User: The target is a domain from a Hyphomicrobiales protein, the integron cassette protein VCH-CASS1 chain domain-containing protein: MAITAKDVQQLNEYAKGVMDRAEHHAGNVKGSALTVLGGIIWRADADSIRIRQYAGSPANMLWIKVNGKDYAFRYDHASEQIEIRDGSQNGTILHAIDDAVPITAIETIMRGL

The starting design is a 93-residue minibinder: DLFELFQYMGKEYIKFMKAIEDEEELKLFEEFDRKLIKLFFRMLNEMVEEFEKAPEEELEEVKRRIIKKYFKKFKKLVKEYEEELEEIRRRKQ

In silico complex, binder last:
């Protein structure tokens, strides 16, 4: 299942938002964000990557499907973490990821989706 | 694969960030940070451009080619940083 150009365009806008926000906080999430972005490309169903962005703000929310199941990736400014939520932006937080999370744990998380 | 590339970048970024010992090393890391992020977005933009041009049946081959190209570029960037950091540390003892 090949990720499409449209998928990468959506991911690119989300990545810009995350990296822009991380710049303000000395990059406590930049390394793990790179890994999560790779995990999204790895696990997302084709044509399933969507972003949501409020006017005037960088993108902070991305949705994907993994084997038909919905997941939301939300950057939480207060915690400086990427949250993986079940189904939607209001879903249960399944994982919260920043640079304190081992890279191997992120791989396990993404594999388990 | 592409996940391995992104995982590599994240791992090296965190490793280098945690190893900074003084102002001189911080400045070197900031240059590395800028280069890494620039290269990362260049790769994403190239993926968009190439995936738009390629027929659907060629997308996996295009993806593999881009991964190979950028793995080389990221490894080179990492190596250059490591060499410069070693130079700084040799001068300090």
């Amino acid at each position: 299942m090949a990720i499409t150009a449209k998928d990468v365009q959506q991911l690119n806008e989300y990545a810009k938002g995350v990296m822009d926000r991380a710049e303000h906080h000395a990059g406590n999430v930049k390394g793990s964000a790179l890994t999560v972005l790779g995990g999204i490309i790895w696990r997302a169903d084709a044509d399933s990557i969507r972003i949501r962005q409020y006017a005037g703000s960088p993108a902070n929310m991305l949705w994907i499907k993994v084997n038909g199941k919905d997941y939301a990736f939300r950057y939480d400014h207060a915690s400086e973490q990427i949250e993986i939520r079940d189904g939607s932006q209001n879903g249960t937080i399944l994982h919260a990821i920043d640079d304190a999370v081992p890279i191997t744990a992120i791989e396990t998380i993404m594999r388990g989706l | 694969d592409l996940f391995e590339l992104f995982q590599y970048m994240g791992k090296e970024y965190i490793k280098f960030m945690k190893a900074i010992e003084d102002e001189e090393e911080l400045k070197l890391f900031e240059e590395f940070d800028r280069k890494l992020i620039k290269l990362f977005f260049r790769m994403l933009n190239e993926m968009v451009e190439e995936f738009e041009k390629a027929p659907e049946e060629e997308l996996e081959e295009v993806k593999r080619r881009i991964i190979k190209k950028y793995f080389k570029k990221f490894k080179k960037l990492v190596k250059e940083y490591e060499e410069e950091l070693e130079e700084i540390r040799r001068r300090k003892q």

Where do they meet?

Reply: The binder's first two helices lie against a mostly helical site. On helix 1, F3 and F6 cover the target's stretch from L34 to W42, while Q7 reaches target I103 and E107, and Y13 and I14 sit over target G31. On helix 2, nonpolar side chains from I37 to F51 follow the target from M19 back to I3. All structures and binding outcomes here are computational estimates, and none has been measured.

User: Call the best design so far the template. What does L44D do to it?

Reply: The modelled interaction gets much weaker. Binder L44, on helix 2, rests against target N12, and with aspartate there the binder cannot be placed reliably. A likely cause is the cost of stripping water from a charged group in the interface.

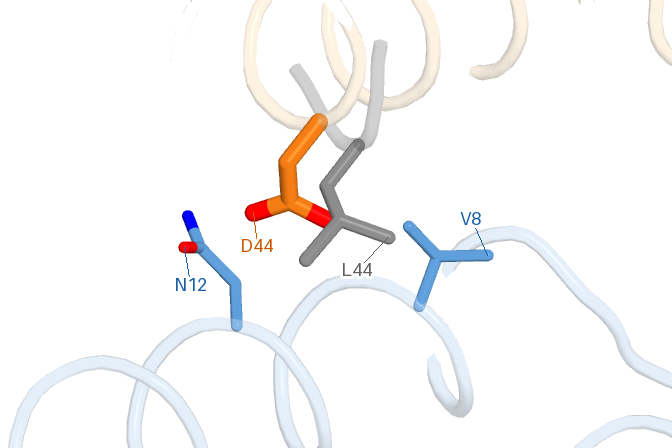
L44D beside target V8 and N12, with the old side chain gray, the new one orange and target residues blue. Throughout, dashed lines are the polar contacts of just the one model drawn; some don't hold up in repeat predictions, and the text doesn't count them.

User: And L44V?

Reply: It is expected to hurt, though less severely. Valine touches target V8 and N12, while binder Q7 loses its contact with target T35. Leucine may be preferred for its longer reach and greater ease in a helix. The starting design remains the template.

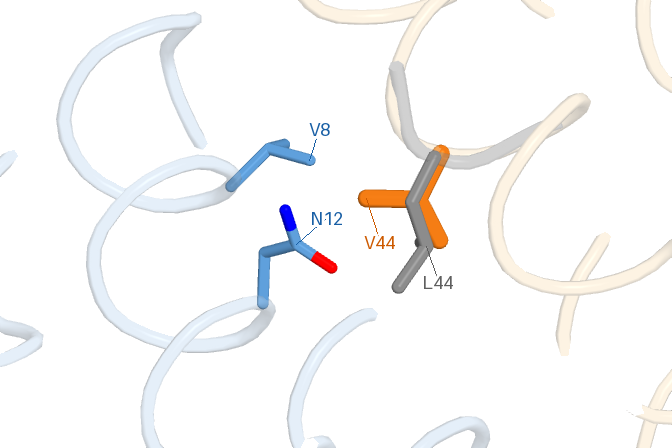
L44V with target V8 and N12.

User: What about F6V+F51W?

Reply: This pair is expected to hurt badly. Binder F6 covers target L34, L37, G38 and I41, and binder F51 meets target I3, A5 and V8. The mutant has no dependable bound arrangement. Valine could leave a hollow, or tryptophan could crowd its neighbours, but the effects cannot be separated.

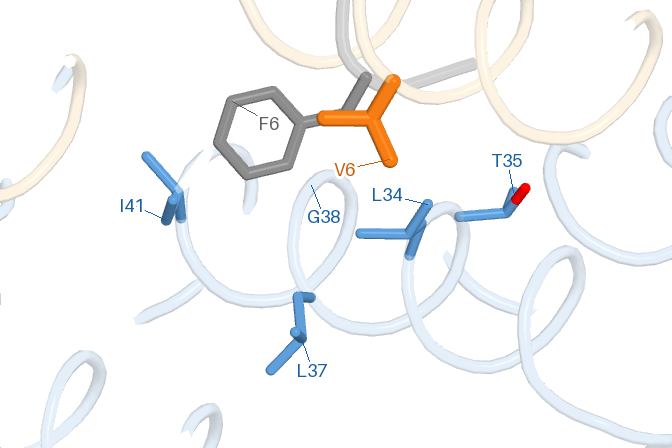
F6V among target L34, T35, L37, G38 and I41.

User: How does F51D+E52D fare?

Reply: The modelled interaction becomes far weaker. On helix 2, the mutations remove the ring lying against target I3, A5 and V8 and shorten the glutamate that hydrogen-bonds to target Q9. No convincing docking emerges. Aspartate is plausibly a poor partner for that nonpolar patch, though either mutation may contribute.

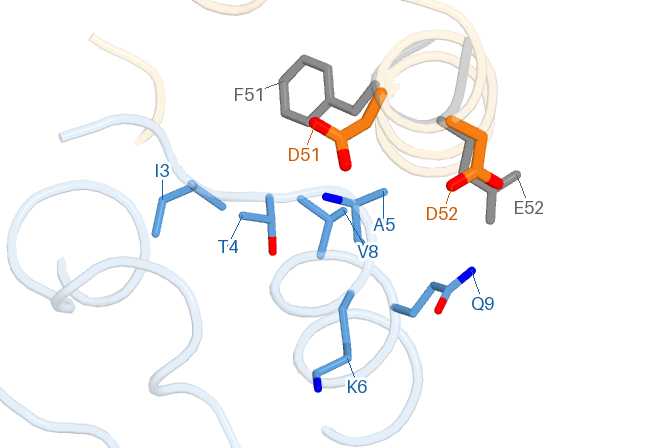
F51D+E52D laid onto the earlier design's pose, near target I3, A5, V8 and Q9.

User: What happens with E4D?

Reply: It is expected to help, and this mutant becomes the template. Neither side chain at this helix 1 position keeps a steady hold on the target. Binder E52 gains a contact with target A5, but that is far from the mutation, so the contacts do not really explain the improvement.

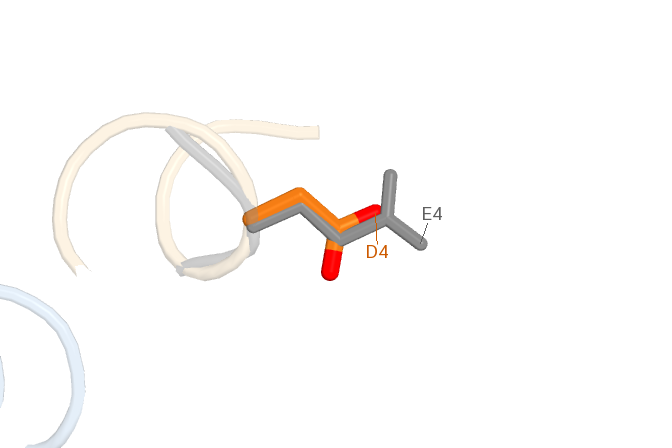
E4D, with no target residue close enough to be drawn.

User: With D4 in place, what does Q7F do?

Reply: The modelled interaction gets stronger, so F7 is carried forward. The glutamine touches target T35 and I103 and hydrogen-bonds to target E107, whereas the ring lies against target I103 and T104. Nearby, binder F6 gives up target L34 and L37 but gains a backbone hydrogen bond to T35, and binder L36 picks up target L34. Nonpolar cover around I103 may be worth more than the lost bond to E107.

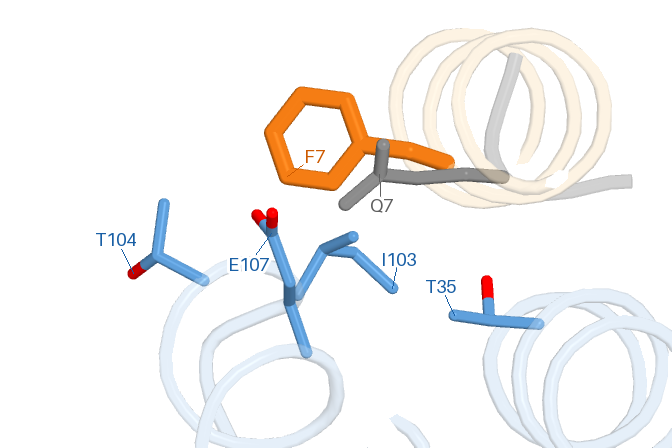
Q7F with target T35, I103, T104 and E107.

User: And I14L?

Reply: That is expected to hurt a great deal. Both isomers reach from helix 1 to target G31, D99 and I103, so the direct contacts offer no explanation. Elsewhere, the backbone bond from binder F6 to target T35 disappears, as do contacts from binder L36 and L59. Isoleucine's branching near the backbone may help seat the helix.

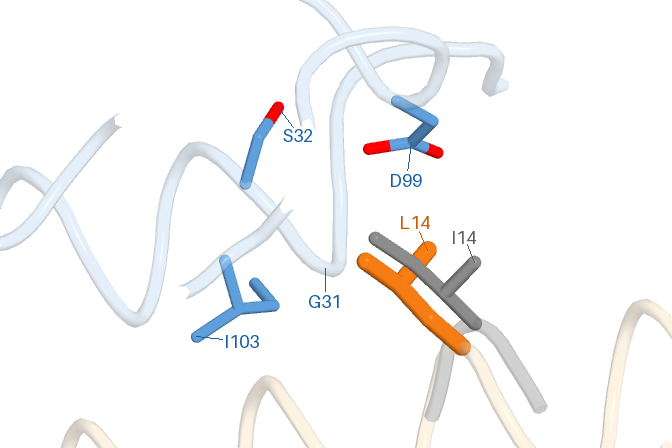
I14L near target G31, S32, D99 and I103.

User: What does I37Q+F40Y give?

Reply: A much weaker modelled interaction. On helix 2, I37 leans on target M19, but glutamine meets target K30 instead. Tyrosine keeps the phenylalanine's contacts with target L34 and L37, while binder L36 loses L34. Both mutations add polar groups where the template meets greasy side chains, which may be the trouble, though neither can be singled out.

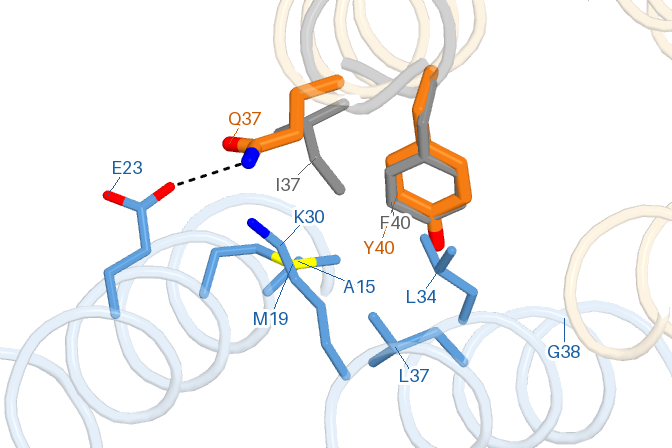
I37Q+F40Y with target M19, K30, L34 and L37.

User: How about F7S+E52K?

Reply: Together they are expected to hurt considerably. Serine hydrogen-bonds to target E107 but gives up the ring's contacts with target I103 and T104. Binder position 52 only grazes target A5 and Q9 with either charge. Lost nonpolar cover is a reasonable guess, although the charge reversal could also matter.

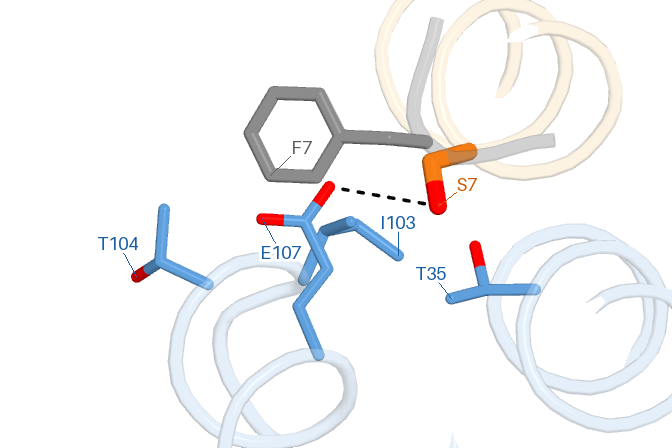
F7S beside target T35, I103, T104 and E107.

User: And D4E+F7A?

Reply: The modelled interaction weakens. Alanine only brushes target T35 and I103, and binder I14 also loses touch with I103. Binder position 4 still has no steady partner. Alanine is probably too small for this patch, but the mutant also undoes the helpful E4D, so the loss cannot be assigned to it alone.

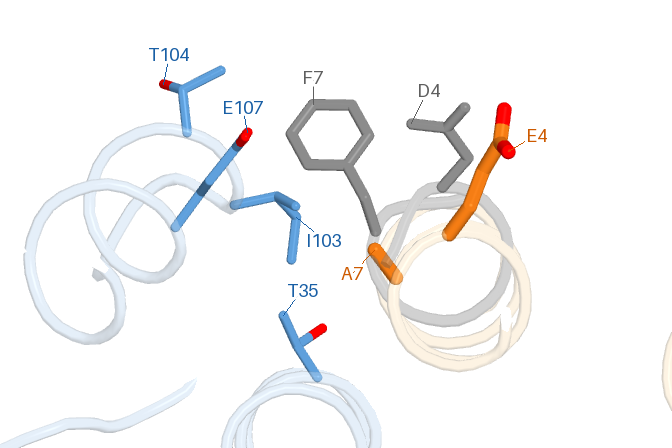
D4E+F7A with target T35, I103, T104 and E107.

User: What comes of F7V+K11E?

Reply: The modelled interaction gets much stronger, and the template now carries D4, V7 and E11. Valine contacts target I103 and E107. A helical turn along, glutamate settles against I103, which the lysine hardly reaches. Binder D1 gains target W42 and binder F3 extends to target M110 and R111, although binder F6 lets go of target I41. The start of helix 1 seems to sit more snugly, but neither mutation can be credited separately.

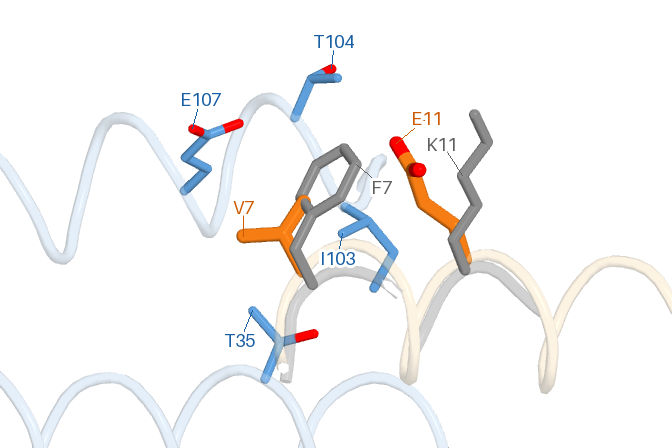
F7V+K11E near target T35, I103, T104 and E107.

User: On that template, what does F3Y+E11D do?

Reply: It is expected to hurt sharply. Tyrosine keeps target G38, G39, W42 and E107 but loses T35, M110 and R111. Binder D1 also loses target W42 and its salt bridge to R111, while the new D11 still touches target I103. Glycines let a ring lie close to the target's backbone, so there may be little room for an added hydroxyl. The shorter acid could share the blame.

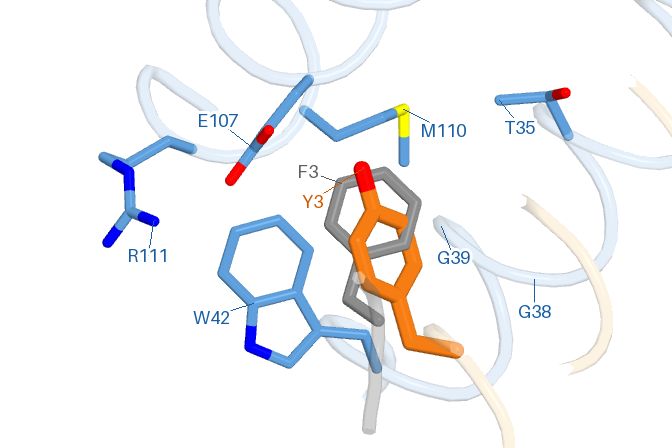
F3Y among target T35, G38, G39, W42, E107, M110 and R111.

User: What about D4Y?

Reply: The predicted interaction is about the same, and D4 stays. In this template the aspartate forms a salt bridge with target R111 but also sits near the like-charged target E107. Tyrosine only skims R111. Removing an attraction and a repulsion together may roughly cancel out.

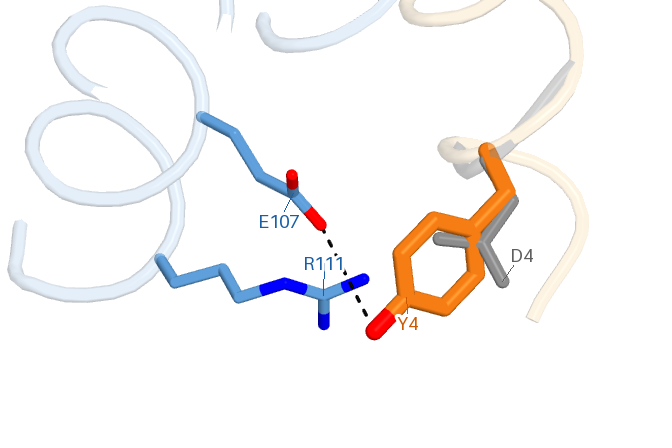
D4Y with target E107 and R111.

User: And V7Y+L36I?

Reply: Little change is expected, so the template is kept. Tyrosine adds target T104 to valine's partners, I103 and E107, while isoleucine on helix 2 draws back from target L34. Binder D1 loses target W42, and binder F3 loses target M110 and R111. Gains may offset losses, and binder position 7 appears able to accept a ring.

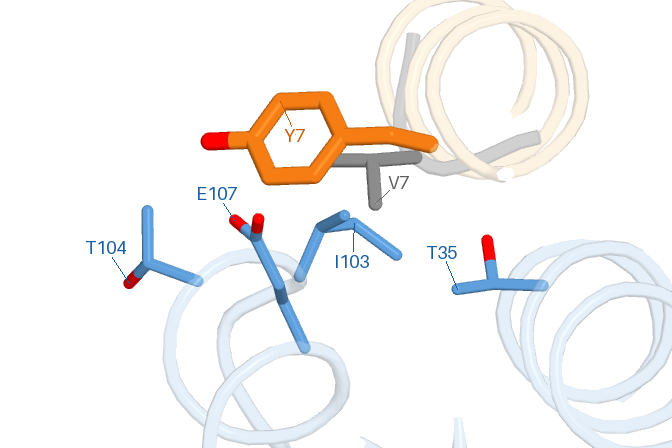
V7Y beside target T35, I103, T104 and E107.

User: How does M47Y turn out?

Reply: It makes the modelled interaction far weaker. Both side chains reach from helix 2 to target V8, so the local contact does not account for it. Farther away, binder D1 loses target W42 and R111, and binder F3 loses target T35. Perhaps a rigid ring in place of flexible methionine shifts the whole binder.

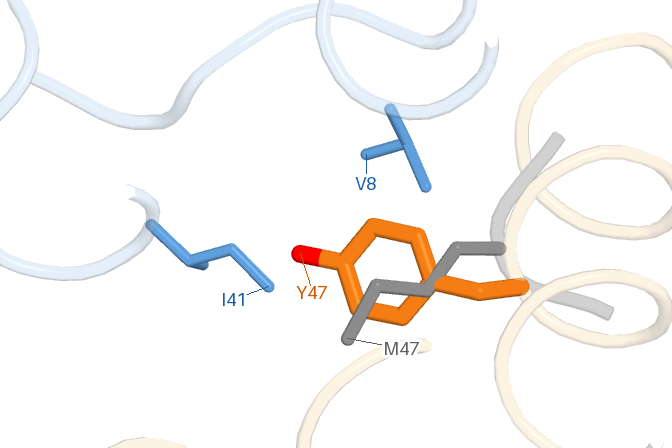
M47Y near target V8 and I41.

User: What is the effect of F41V+M47L?

Reply: This mutant is expected to hurt binding greatly. Binder F41 spans target A15, K16 and M19, whereas valine scarcely reaches target N12. Leucine preserves the contact with target V8, but on binder helix 3, L59 and K63 lose their respective links to target T4 and I41. Losing the broad ring is a plausible cause, though no mutant isolates it.

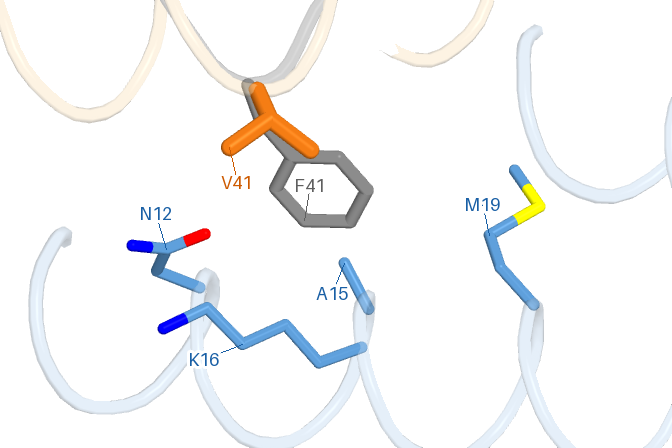
F41V with target N12, A15, K16 and M19.

User: And Y13Q?

Reply: The modelled interaction gets a lot weaker. Binder Y13, on helix 1, lies across target K30, G31 and L34. Glutamine keeps K30 and G31 and hydrogen-bonds to the G31 backbone, but no longer reaches L34. Binder D1 and F3 lose contacts too. The new bond apparently cannot replace the ring's flat packing surface.

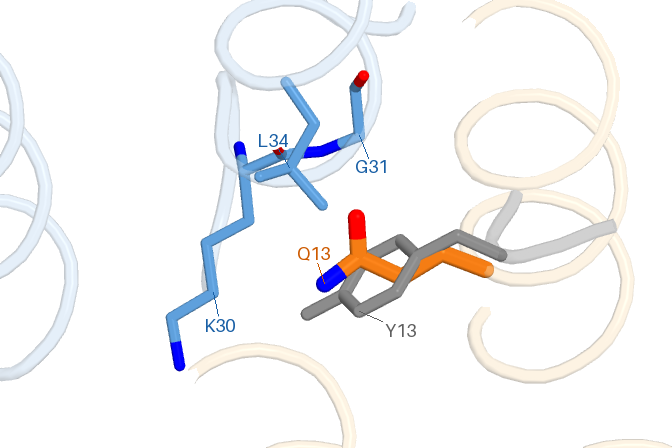
Y13Q beside target K30, G31 and L34.

User: Which design is best overall?

Reply: The one carrying E4D+Q7V+K11E relative to the start. Its interface is confidently predicted, and its modelled interaction is much stronger than the starting design's.

Its sequence is: DLFDLFVYMGEEYIKFMKAIEDEEELKLFEEFDRKLIKLFFRMLNEMVEEFEKAPEEELEEVKRRIIKKYFKKFKKLVKEYEEELEEIRRRKQ

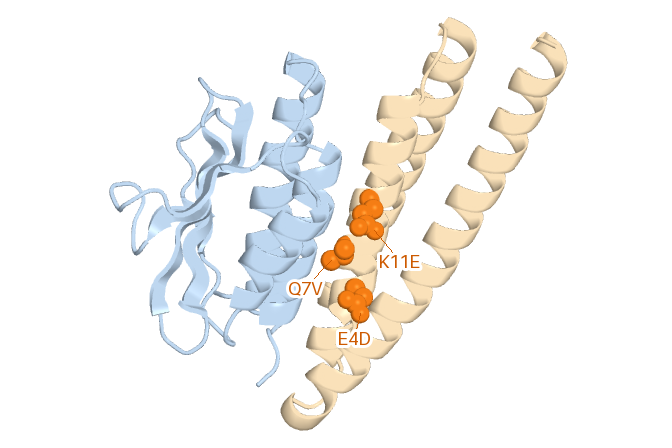
The whole final complex, with the target pale blue, the binder pale orange and side chains that differ from the start as orange spheres.

User: What does this target want from a binder?

Reply: The predictions favor closely fitted nonpolar side chains along two helices. On binder helix 1, that means F3 over target G38, G39 and W42, F6 beside target G38, and Y13 and I14 around target G31. Binder position 7 does well with valine or an aromatic ring against target I103, and the largest gain comes with V7 and E11 together. At the edge, binder D1 and D4 pair with target R111, although tyrosine serves about as well at position 4.

On binder helix 2, they favor keeping I37 and F41 against target M19, F40 against target L34 and L37, and L44, M47 and F51 around target V8. The evidence for F3, F6, I37, F40, F41 and F51 comes from paired mutations, so their individual importance is less certain.

The predictions argue against adding charged or polar groups to this nonpolar face, shrinking its rings at positions 6, 13, 41 and 51, or leaving a very small residue at position 7. Shape matters as well: I14L, L44V and M47Y all keep their local target contacts, yet each is expected to hurt.